User: The target is an SDR family NAD(P)-dependent oxidoreductase from the Terrabacteria group.

Target sequence: MPDISPLDVTNQRTLDAAFKHIEEEFGSLDVLINNAGISKDGGVSPSQLEPSILKETFETNFFGMFAVTRTMLPLLRERPNGRIVNLSSGLGSLTINSDPNSEWSRFNLLAYNSSKTAVNALTVMLAKEFKNTSLKINAADPGYTATDLNRHTGYRSVEQAAGIVVRLATLPEDGPTGGFFDENGEVPW

Starting binder: MKKKVVLIQFVLIEDDDVDEDDNERLLRFLKELRKQLKDAKVVFHSKVIKGKTKEEVKEKLEEFMEE

Predicted complex (target, then binder):
């Protein structure tokens, strides 16, 4: 039976409770999959976006992810082969967004896209900090889980989307760190 | 060999305006992650956004994950 517990990534007390739960029950943590994310842009152009939507999106997609990661790092560092997988998006790629010929360039979701760009930055910066350790930290574009984006395209099957996340979660010792991937390989930053 | 411990954190949105298909896609994705991580102990932690209780969402998730 799955162990499902409440966690509010924006509320440090719930993060501390989750840490204690894992510490007491298992003693360590091997893999952190940061899947939490919201998208509330709703088709509004960037210059017209309500500041509260931008703030709310960053609270969950970036600040929350950092808070969970920071809270869980002590448990992840107790294991020799820890893995962090940050669910990002191809829409967080500045390269893709800047390319007028990209099929994705028409999705101009300031809050969602920029929050995923920030997730990419978090991934790179943490991977640099831990580069001389066995901890691997990578970003994934599963192409499935964004609430507004991928439901309209049918871009990937659920098996394909889960596959890239699981592959990053189970990387061998010689696997990558500080990278951005989808099922087909590297995604540009 | 001890099973790996995996924490998956996610957000479930239960709002009158939410397309139920979006939550269903999220739950299918989480179930598939657990399926492909079958050699691991998978722990789920979630936030619920909006008016449903945490207990109701926990029960819904547990029912879905048992299927």
């Amino acid at each position: 039976m799955p162990d499902i517990s409440p966690l509010d990534v924006t509320n440090q007390r719930t993060l501390d409770a989750a840490f204690k739960h894992i510490e007491e029950e298992f003693g360590s943590l091997d893999v952190l999959i940061n899947n939490a994310g919201i998208s509330k842009d709703g088709g509004v152009s960037p210059s017209q976006l309500e500041p509260s939507i931008l703030k709310e999106t960053f609270e969950t997609n970036f600040f929350g992810m950092f808070a969970v990661t920071r809270t869980m790092l002590p448990l992840l560092r107790e294991r020799p082969n820890g893995r962090i997988v940050n669910l990002s998006s191809g829409l967080g790629s500045l390269t893709i967004n800047s390319d007028p010929n990209s099929e994705w360039s028409r999705f101009n979701l300031l809050a969602y896209n920029s929050s995923k760009t920030a997730v990419n930055a978090l991934t790179v910066m943490l991977a640099k900090e831990f580069k001389n350790t066995s901890l691997k930290i990578n970003a994934a574009d599963p192409g499935y889980t964004a609430t507004d984006l991928n439901r309209h395209t049918g871009y990937r099957s659920v098996e394909q989307a889960a596959g890239i996340v699981v592959r990053l979660a189970t990387l061998p010792e010689d696997g990558p760190t500080g990278g951005f991937f989808d099922e087909n390989g590297e995604v540009p930053w | 060999m001890k099973k790996k411990v995996v924490l998956i954190q996610f957000v479930l949105i239960e709002d009158d305006d939410v397309d139920e298909d979006d939550n269903e896609r999220l739950l299918r994705f989480l179930k598939e992650l657990r399926k492909q991580l079958k050699d691991a102990k998978v722990v789920f932690h979630s936030k619920v956004i909006k008016g449903k209780t945490k207990e109701e969402v926990k029960e819904k998730l547990e029912e879905f994950m048992e299927e």

Expert: Every structure here, and every gain, loss or tie, is a computational estimate, not a measurement.

User: What happens in the first round, with binder mutations V6L+I8Q+Q9H+R25N?

Expert: The set is predicted to be damaging, so the starting design remains the template. L6, Q8 and H9, in the binder's first strand, keep their predecessors' contacts along target V31 to A36, while N25 in its first helix stays marginal. Elsewhere, binder F29 loses target P142, and binder H45 loses its hydrogen bond to target H21. Those indirect losses may matter, but no single mutation can be blamed.

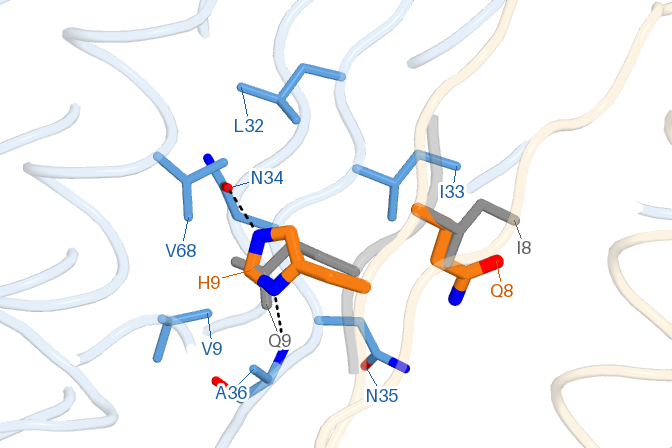
Q9H and I8Q near target I33, N34, N35 and A36, with old side chains gray, new ones orange and target residues blue. Dashes in these pictures mark polar contacts in a single prediction; the text goes by what most predictions agree on, which may be fewer bonds.

User: How about I8Y+H45W+M65I?

Expert: This ranks lower. Y8 adds a hydrogen bond to target N35, and I65 in the binder's second helix reaches target I4. However, W45 in the second strand lacks histidine's hydrogen bond to target H21, and binder F29 slips off target P142 and V158. These losses may outweigh the gains.

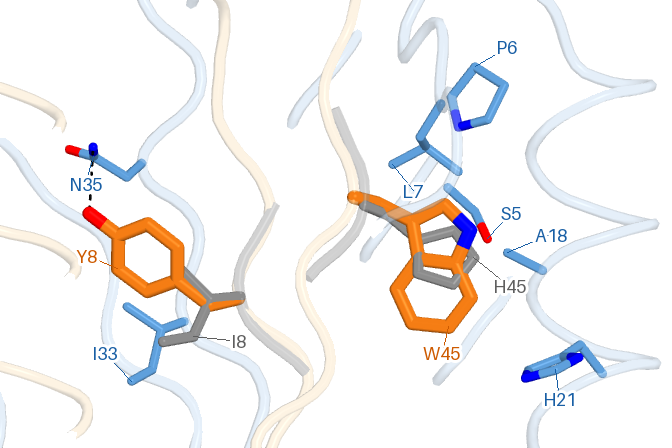
H45W and I8Y with target L7, A18, H21, I33 and N35.

User: And V5I+D22K+R25A+S46N?

Expert: These are predicted to be tolerated, and the template stays. I5 preserves valine's packing on target F26 and L29 and its backbone pairing. Binder positions 22 and 25 had little contact to lose. N46 gives up serine's backbone bonds to target S5 and L7, surprisingly without a net cost.

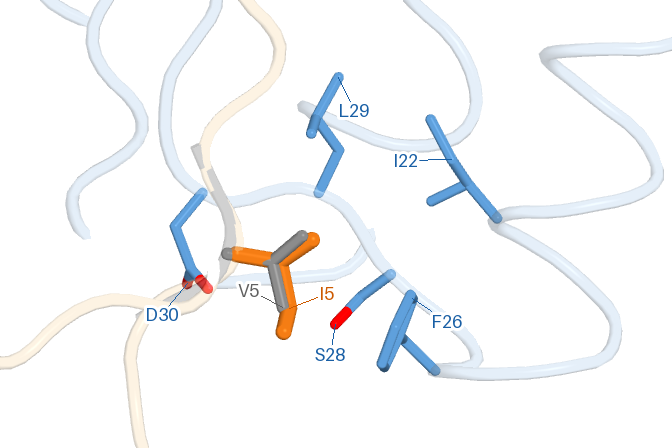
V5I beside target F26, L29 and D30.

User: What does L7F+I8P+K47N do?

Expert: It ranks below the template. F7 meets the same hydrophobic target residues as leucine, and P8 still touches target I33, though proline generally fits poorly within a strand. N47 loses lysine's salt bridge to target D8, and binder F29 again sheds contacts. Any of these could contribute.

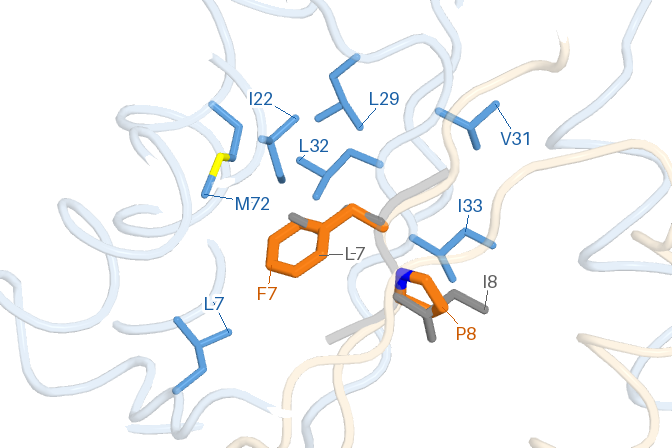
L7F and I8P among target I22, L29, L32, I33 and M72.

User: What about K4P+Q9T+H45Y+S46F?

Expert: The combination is predicted to be advantageous and becomes the template. F46 keeps serine's backbone bonds while adding packing against target I4, S5 and P6. Y45 preserves the hydrogen bond to target H21. T9 trades glutamine's contacts with target N34 and V68 for more hydrogen bonding around N35, and P4 still rests on target D30. Threonine and aromatic residues suit strands, which may help, but the credit is shared.

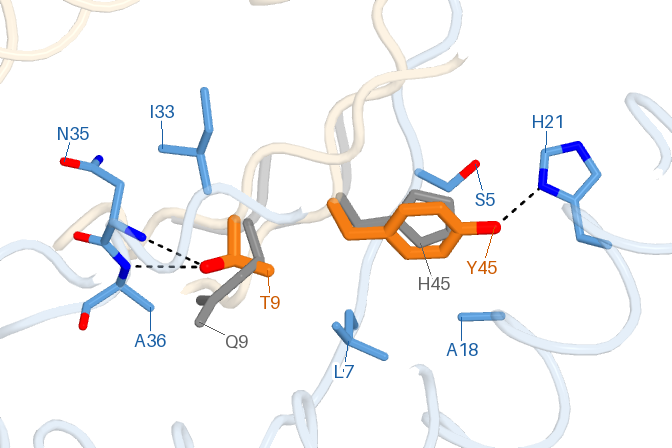
Q9T and H45Y with target A18, H21, I33, N35 and A36.

User: From there, how does V5P+V11P+F46S fare?

Expert: It ranks lower. Returning binder position 46 to serine removes the packing on target I4, S5 and P6. P5, having no backbone NH, loses the pairing with target V31. P11 shifts from target I38 to G37, and nearby binder T9 loses its backbone pairing with target A36. Both strands seem less well anchored.

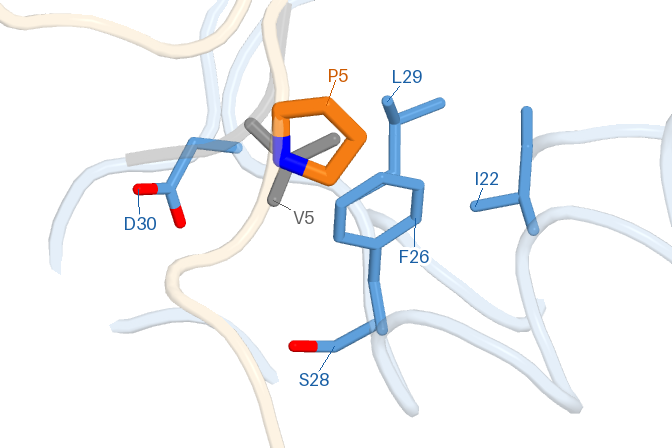
V5P near target I22, F26, L29 and D30.

User: What comes of V6R+L7Y+R25T+L30K?

Expert: The prediction is strongly damaging, with no reliable bound arrangement to inspect. In the template, binder V6 lies against target V31 and I33, and binder L7 against target I22, L32 and M72. A charge and a bulky polar ring plausibly suit these greasy surfaces poorly. The helix mutations, which replace the arginine contacting target Y144 and add a charge at position 30, may also contribute.

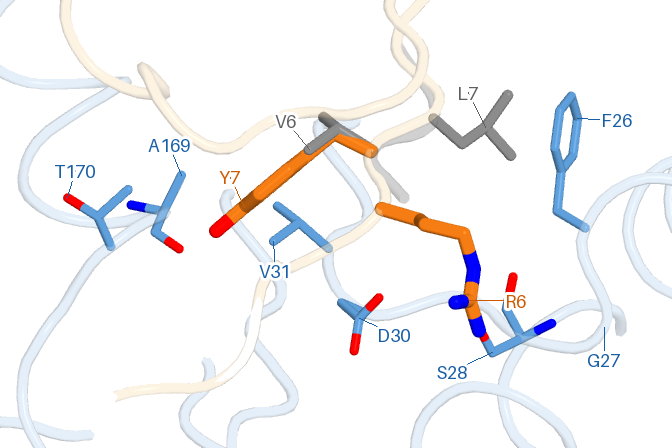
L7Y and V6R, laid onto the template's pose, near target F26, D30, V31 and T170.

User: And R28H+E32L+L37R, in the first helix?

Expert: This ranks far lower, and the binder cannot be placed with confidence. Binder L37 had packed on target V166, so arginine puts a charge at a hydrophobic contact. Binder E32 had lain against target V158, E159 and A162, while R28 was peripheral. Removing the like-charge pairing with E159 does not rescue the set.

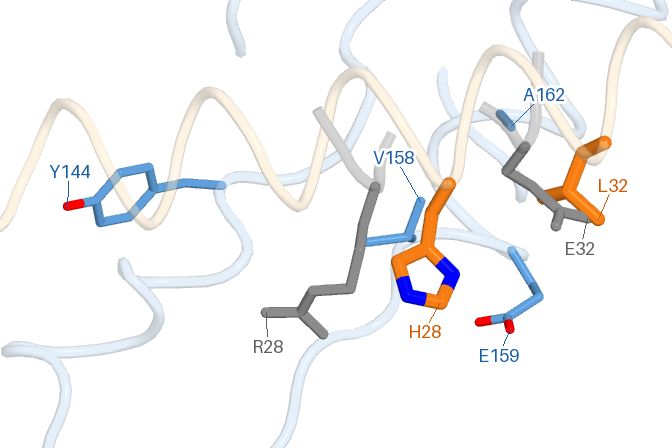
E32L and R28H with target Y144, V158, E159 and A162.

User: How does V5I+L7I+M65F compare?

Expert: It ranks higher and is carried forward as the template. I5 adds target S28 to its contacts, I7 picks up target L29 while keeping I22, L32 and M72, and F65 covers target I4 as well as P2. Fuller hydrophobic packing is a plausible reason, even though binder K47 loses its backbone pairing with target L7. The individual contributions are not separated.

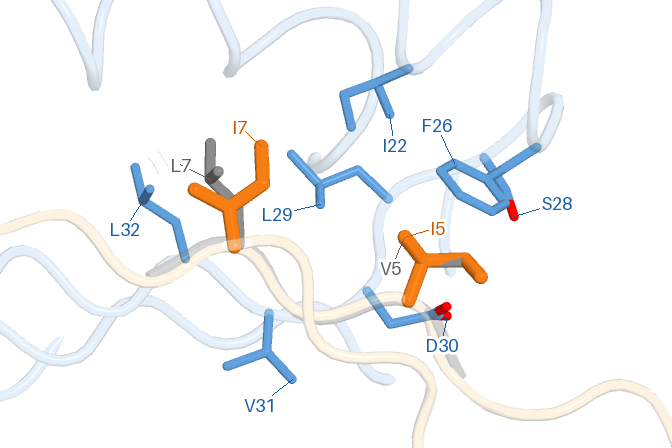
L7I and V5I against target I22, F26, S28, L29 and L32.

User: What is the effect of F10E+E32D+L33R?

Expert: It is predicted to be severely damaging. E10 and R33 both hydrogen-bond to target N35, but R33 loses leucine's packing on target A162. The shorter D32 withdraws from target E159 and A162 and only grazes V158. New polar bonds apparently cannot make up for looser helix packing and added charge near hydrophobic surface.

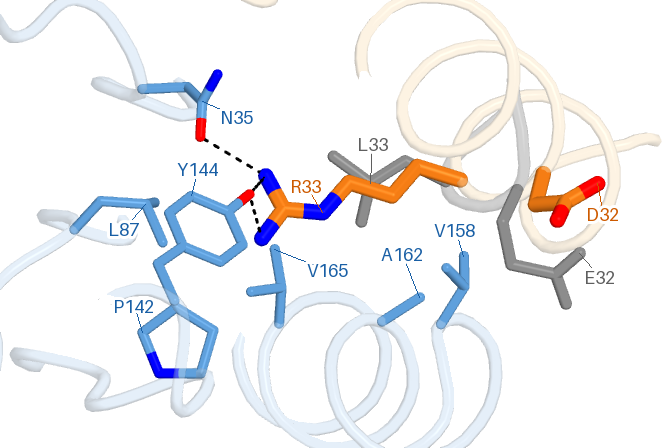
L33R and E32D near target N35, V158, A162 and V165.

User: And F29Y+E32Y+R34A+K54R?

Expert: The variant falls below the template. Y29 hydrogen-bonds to target N35 but gives up phenylalanine's packing on target P142 and Y144, and binder Q36 loses its hold on target E159 and A162. Y32 and R54 keep the earlier packing, and binder R34 had hardly any. The added hydroxyl at 29 may pull the ring out of place.

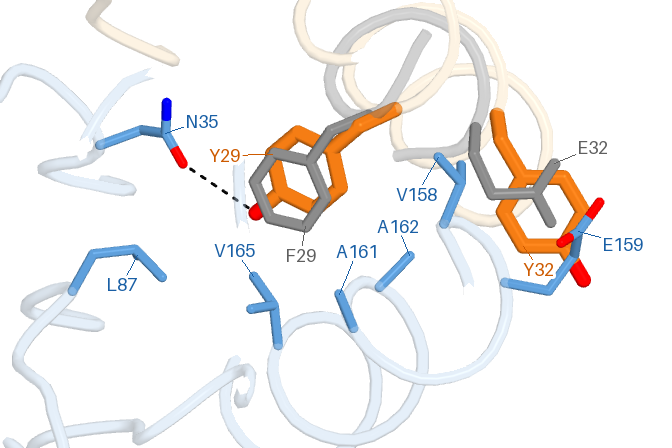
F29Y and E32Y with target N35, V158, E159, A161 and A162.

User: What about I13W+V43F+F44V+Y45T?

Expert: These are predicted to be damaging. W13 reaches target K40 and F43 adds target M1, but V44 loses the packing on target I4. T45 keeps only target L7, abandoning S5, A18, I22 and the hydrogen bond to H21. Smaller side chains at 44 and 45 probably leave this surface poorly covered.

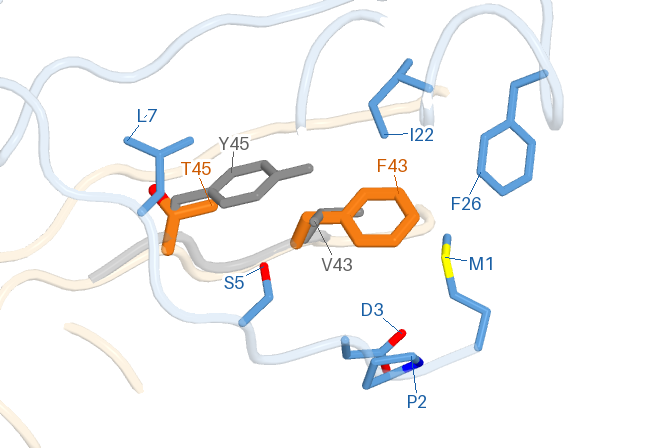
V43F and Y45T near target M1, D3, L7, I22 and F26.

User: How does I7V+F29R+L37Y+I49P do?

Expert: It ranks lower. The shorter V7 no longer reaches target M72. R29 bonds to target N35 but retains only A161 from phenylalanine's packing, echoing the trade seen with tyrosine. Y37 moves from target V166 to V31, A169 and T170, and position 49 had little contact. Lost hydrophobic packing is a likely cause.

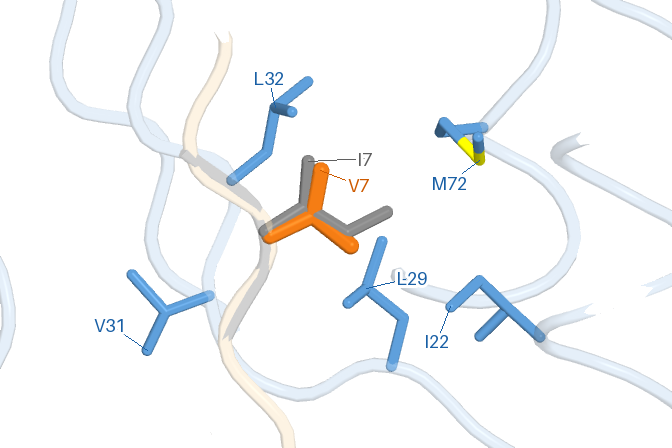
I7V among target I22, L29, L32 and M72.

User: What follows from L26N+F44Y+Y45S+E66F?

Expert: The ranking drops sharply. S45, like threonine before it, touches only target L7 and loses the bond to H21. Y44 and F66 add packing at the target's N-terminus, and N26 stays marginal. The repeated pattern suggests that binder position 45 needs a ring, though the contacts do not explain why this drop is larger.

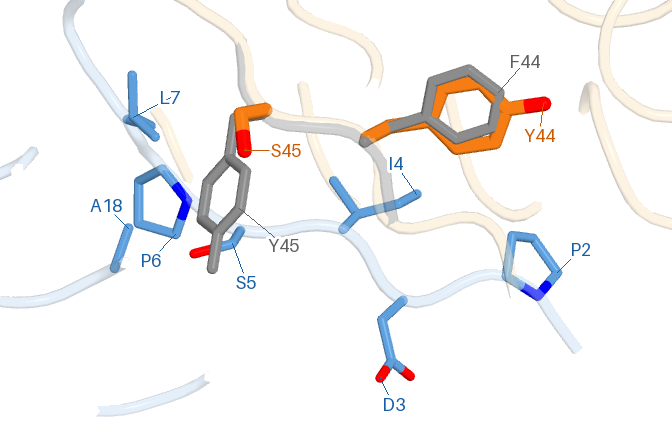
F44Y and Y45S with target P2, I4, L7 and A18.

User: And K3Y+I5M+L33Q+K47R?

Expert: The set is predicted to be tolerated, leaving the template unchanged. M5 reproduces isoleucine's contacts, and Y3 remains peripheral. R47 keeps the salt bridge to target D8 and adds a hydrogen bond to T60. Q33 bonds to target N35 as arginine did, but is uncharged and keeps both A162 and V165, which may be why it fits.

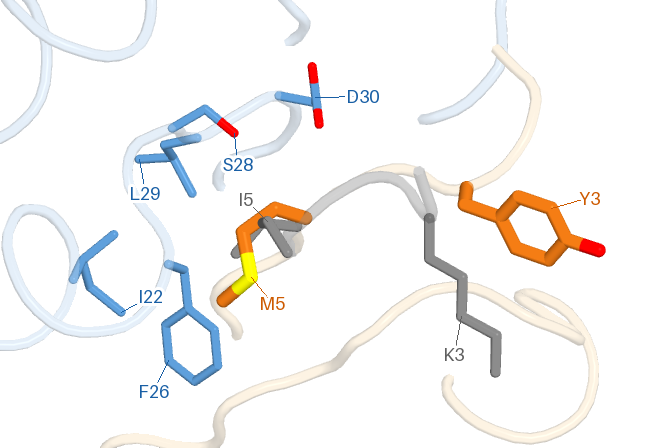
I5M and K3Y near target F26, S28, L29 and D30.

User: What does D19P+R28K+E66K change?

Expert: It ranks level with the template, which is kept. Binder position 19 sits in a loop away from the target, and K28 only brushes target Y144 and V158, as arginine did. K66 loses contact with target P2, apparently a dispensable one.

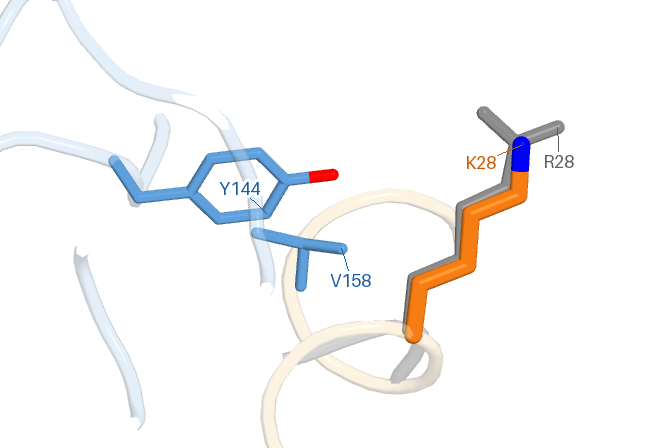
R28K beside target Y144 and V158.

User: How about I5P+I49V+K54P+E66S?

Expert: These too are predicted to be tolerated, without replacing the template. P5 loses the backbone pairing with target V31 but keeps F26 and L29 and gains I22, while binder K2 forms a salt bridge with target E25. P54 still touches target P6, and V49 and S66 make little contact. Proline at 5 can thus be accommodated, which points toward V11P or F46S in the earlier loss.

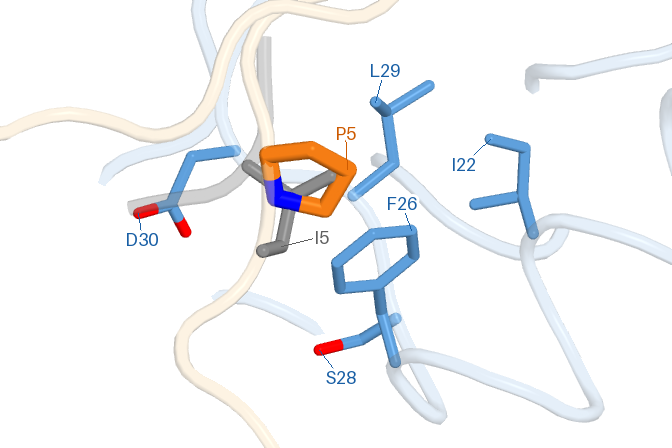
I5P with target I22, F26, L29 and D30.

User: Which design is best overall?

Expert: The template carrying K4P+V5I+L7I+Q9T+H45Y+S46F+M65F ranks far above the start and has a confidently predicted interface.

Final binder: MKKPIVIITFVLIEDDDVDEDDNERLLRFLKELRKQLKDAKVVFYFKVIKGKTKEEVKEKLEEFFEE

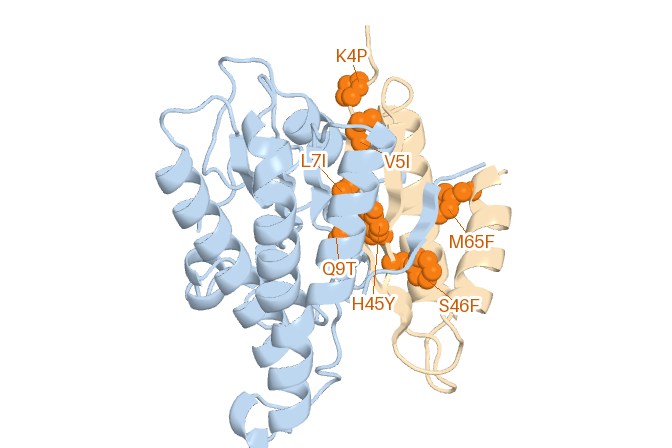
The final complex, with the target pale blue, the binder pale orange and side chains that differ from the start as orange spheres.

User: What does this target want from a binder?

Expert: The predictions favor two strands that pair with the target's backbone, plus a closely packed helix, although each preference is inferred from grouped mutations.

The first strand runs along target D30 to A36. It favors hydrophobic side chains at binder positions 5 to 8, with isoleucine at 7 reaching target M72, and threonine at 9 among the hydrogen bonds to target N35 and A36. Position 5 is fairly permissive.

The second strand follows target D3 to L7. It favors aromatic residues at binder positions 44 to 46, particularly a tyrosine at 45 that both packs and bonds to target H21, and a positive charge at 47 facing target D8.

In the first helix, binder F29, L33 and L37 cover the largely hydrophobic patch around target P142, A162, V165 and V166, with glutamine also tolerated at 33. In the second, binder F65 covers target P2 and I4.

The predictions disfavor small residues at binder position 45, arginine at 6, 29, 33 or 37, and giving up hydrophobic packing for a hydrogen bond to target N35.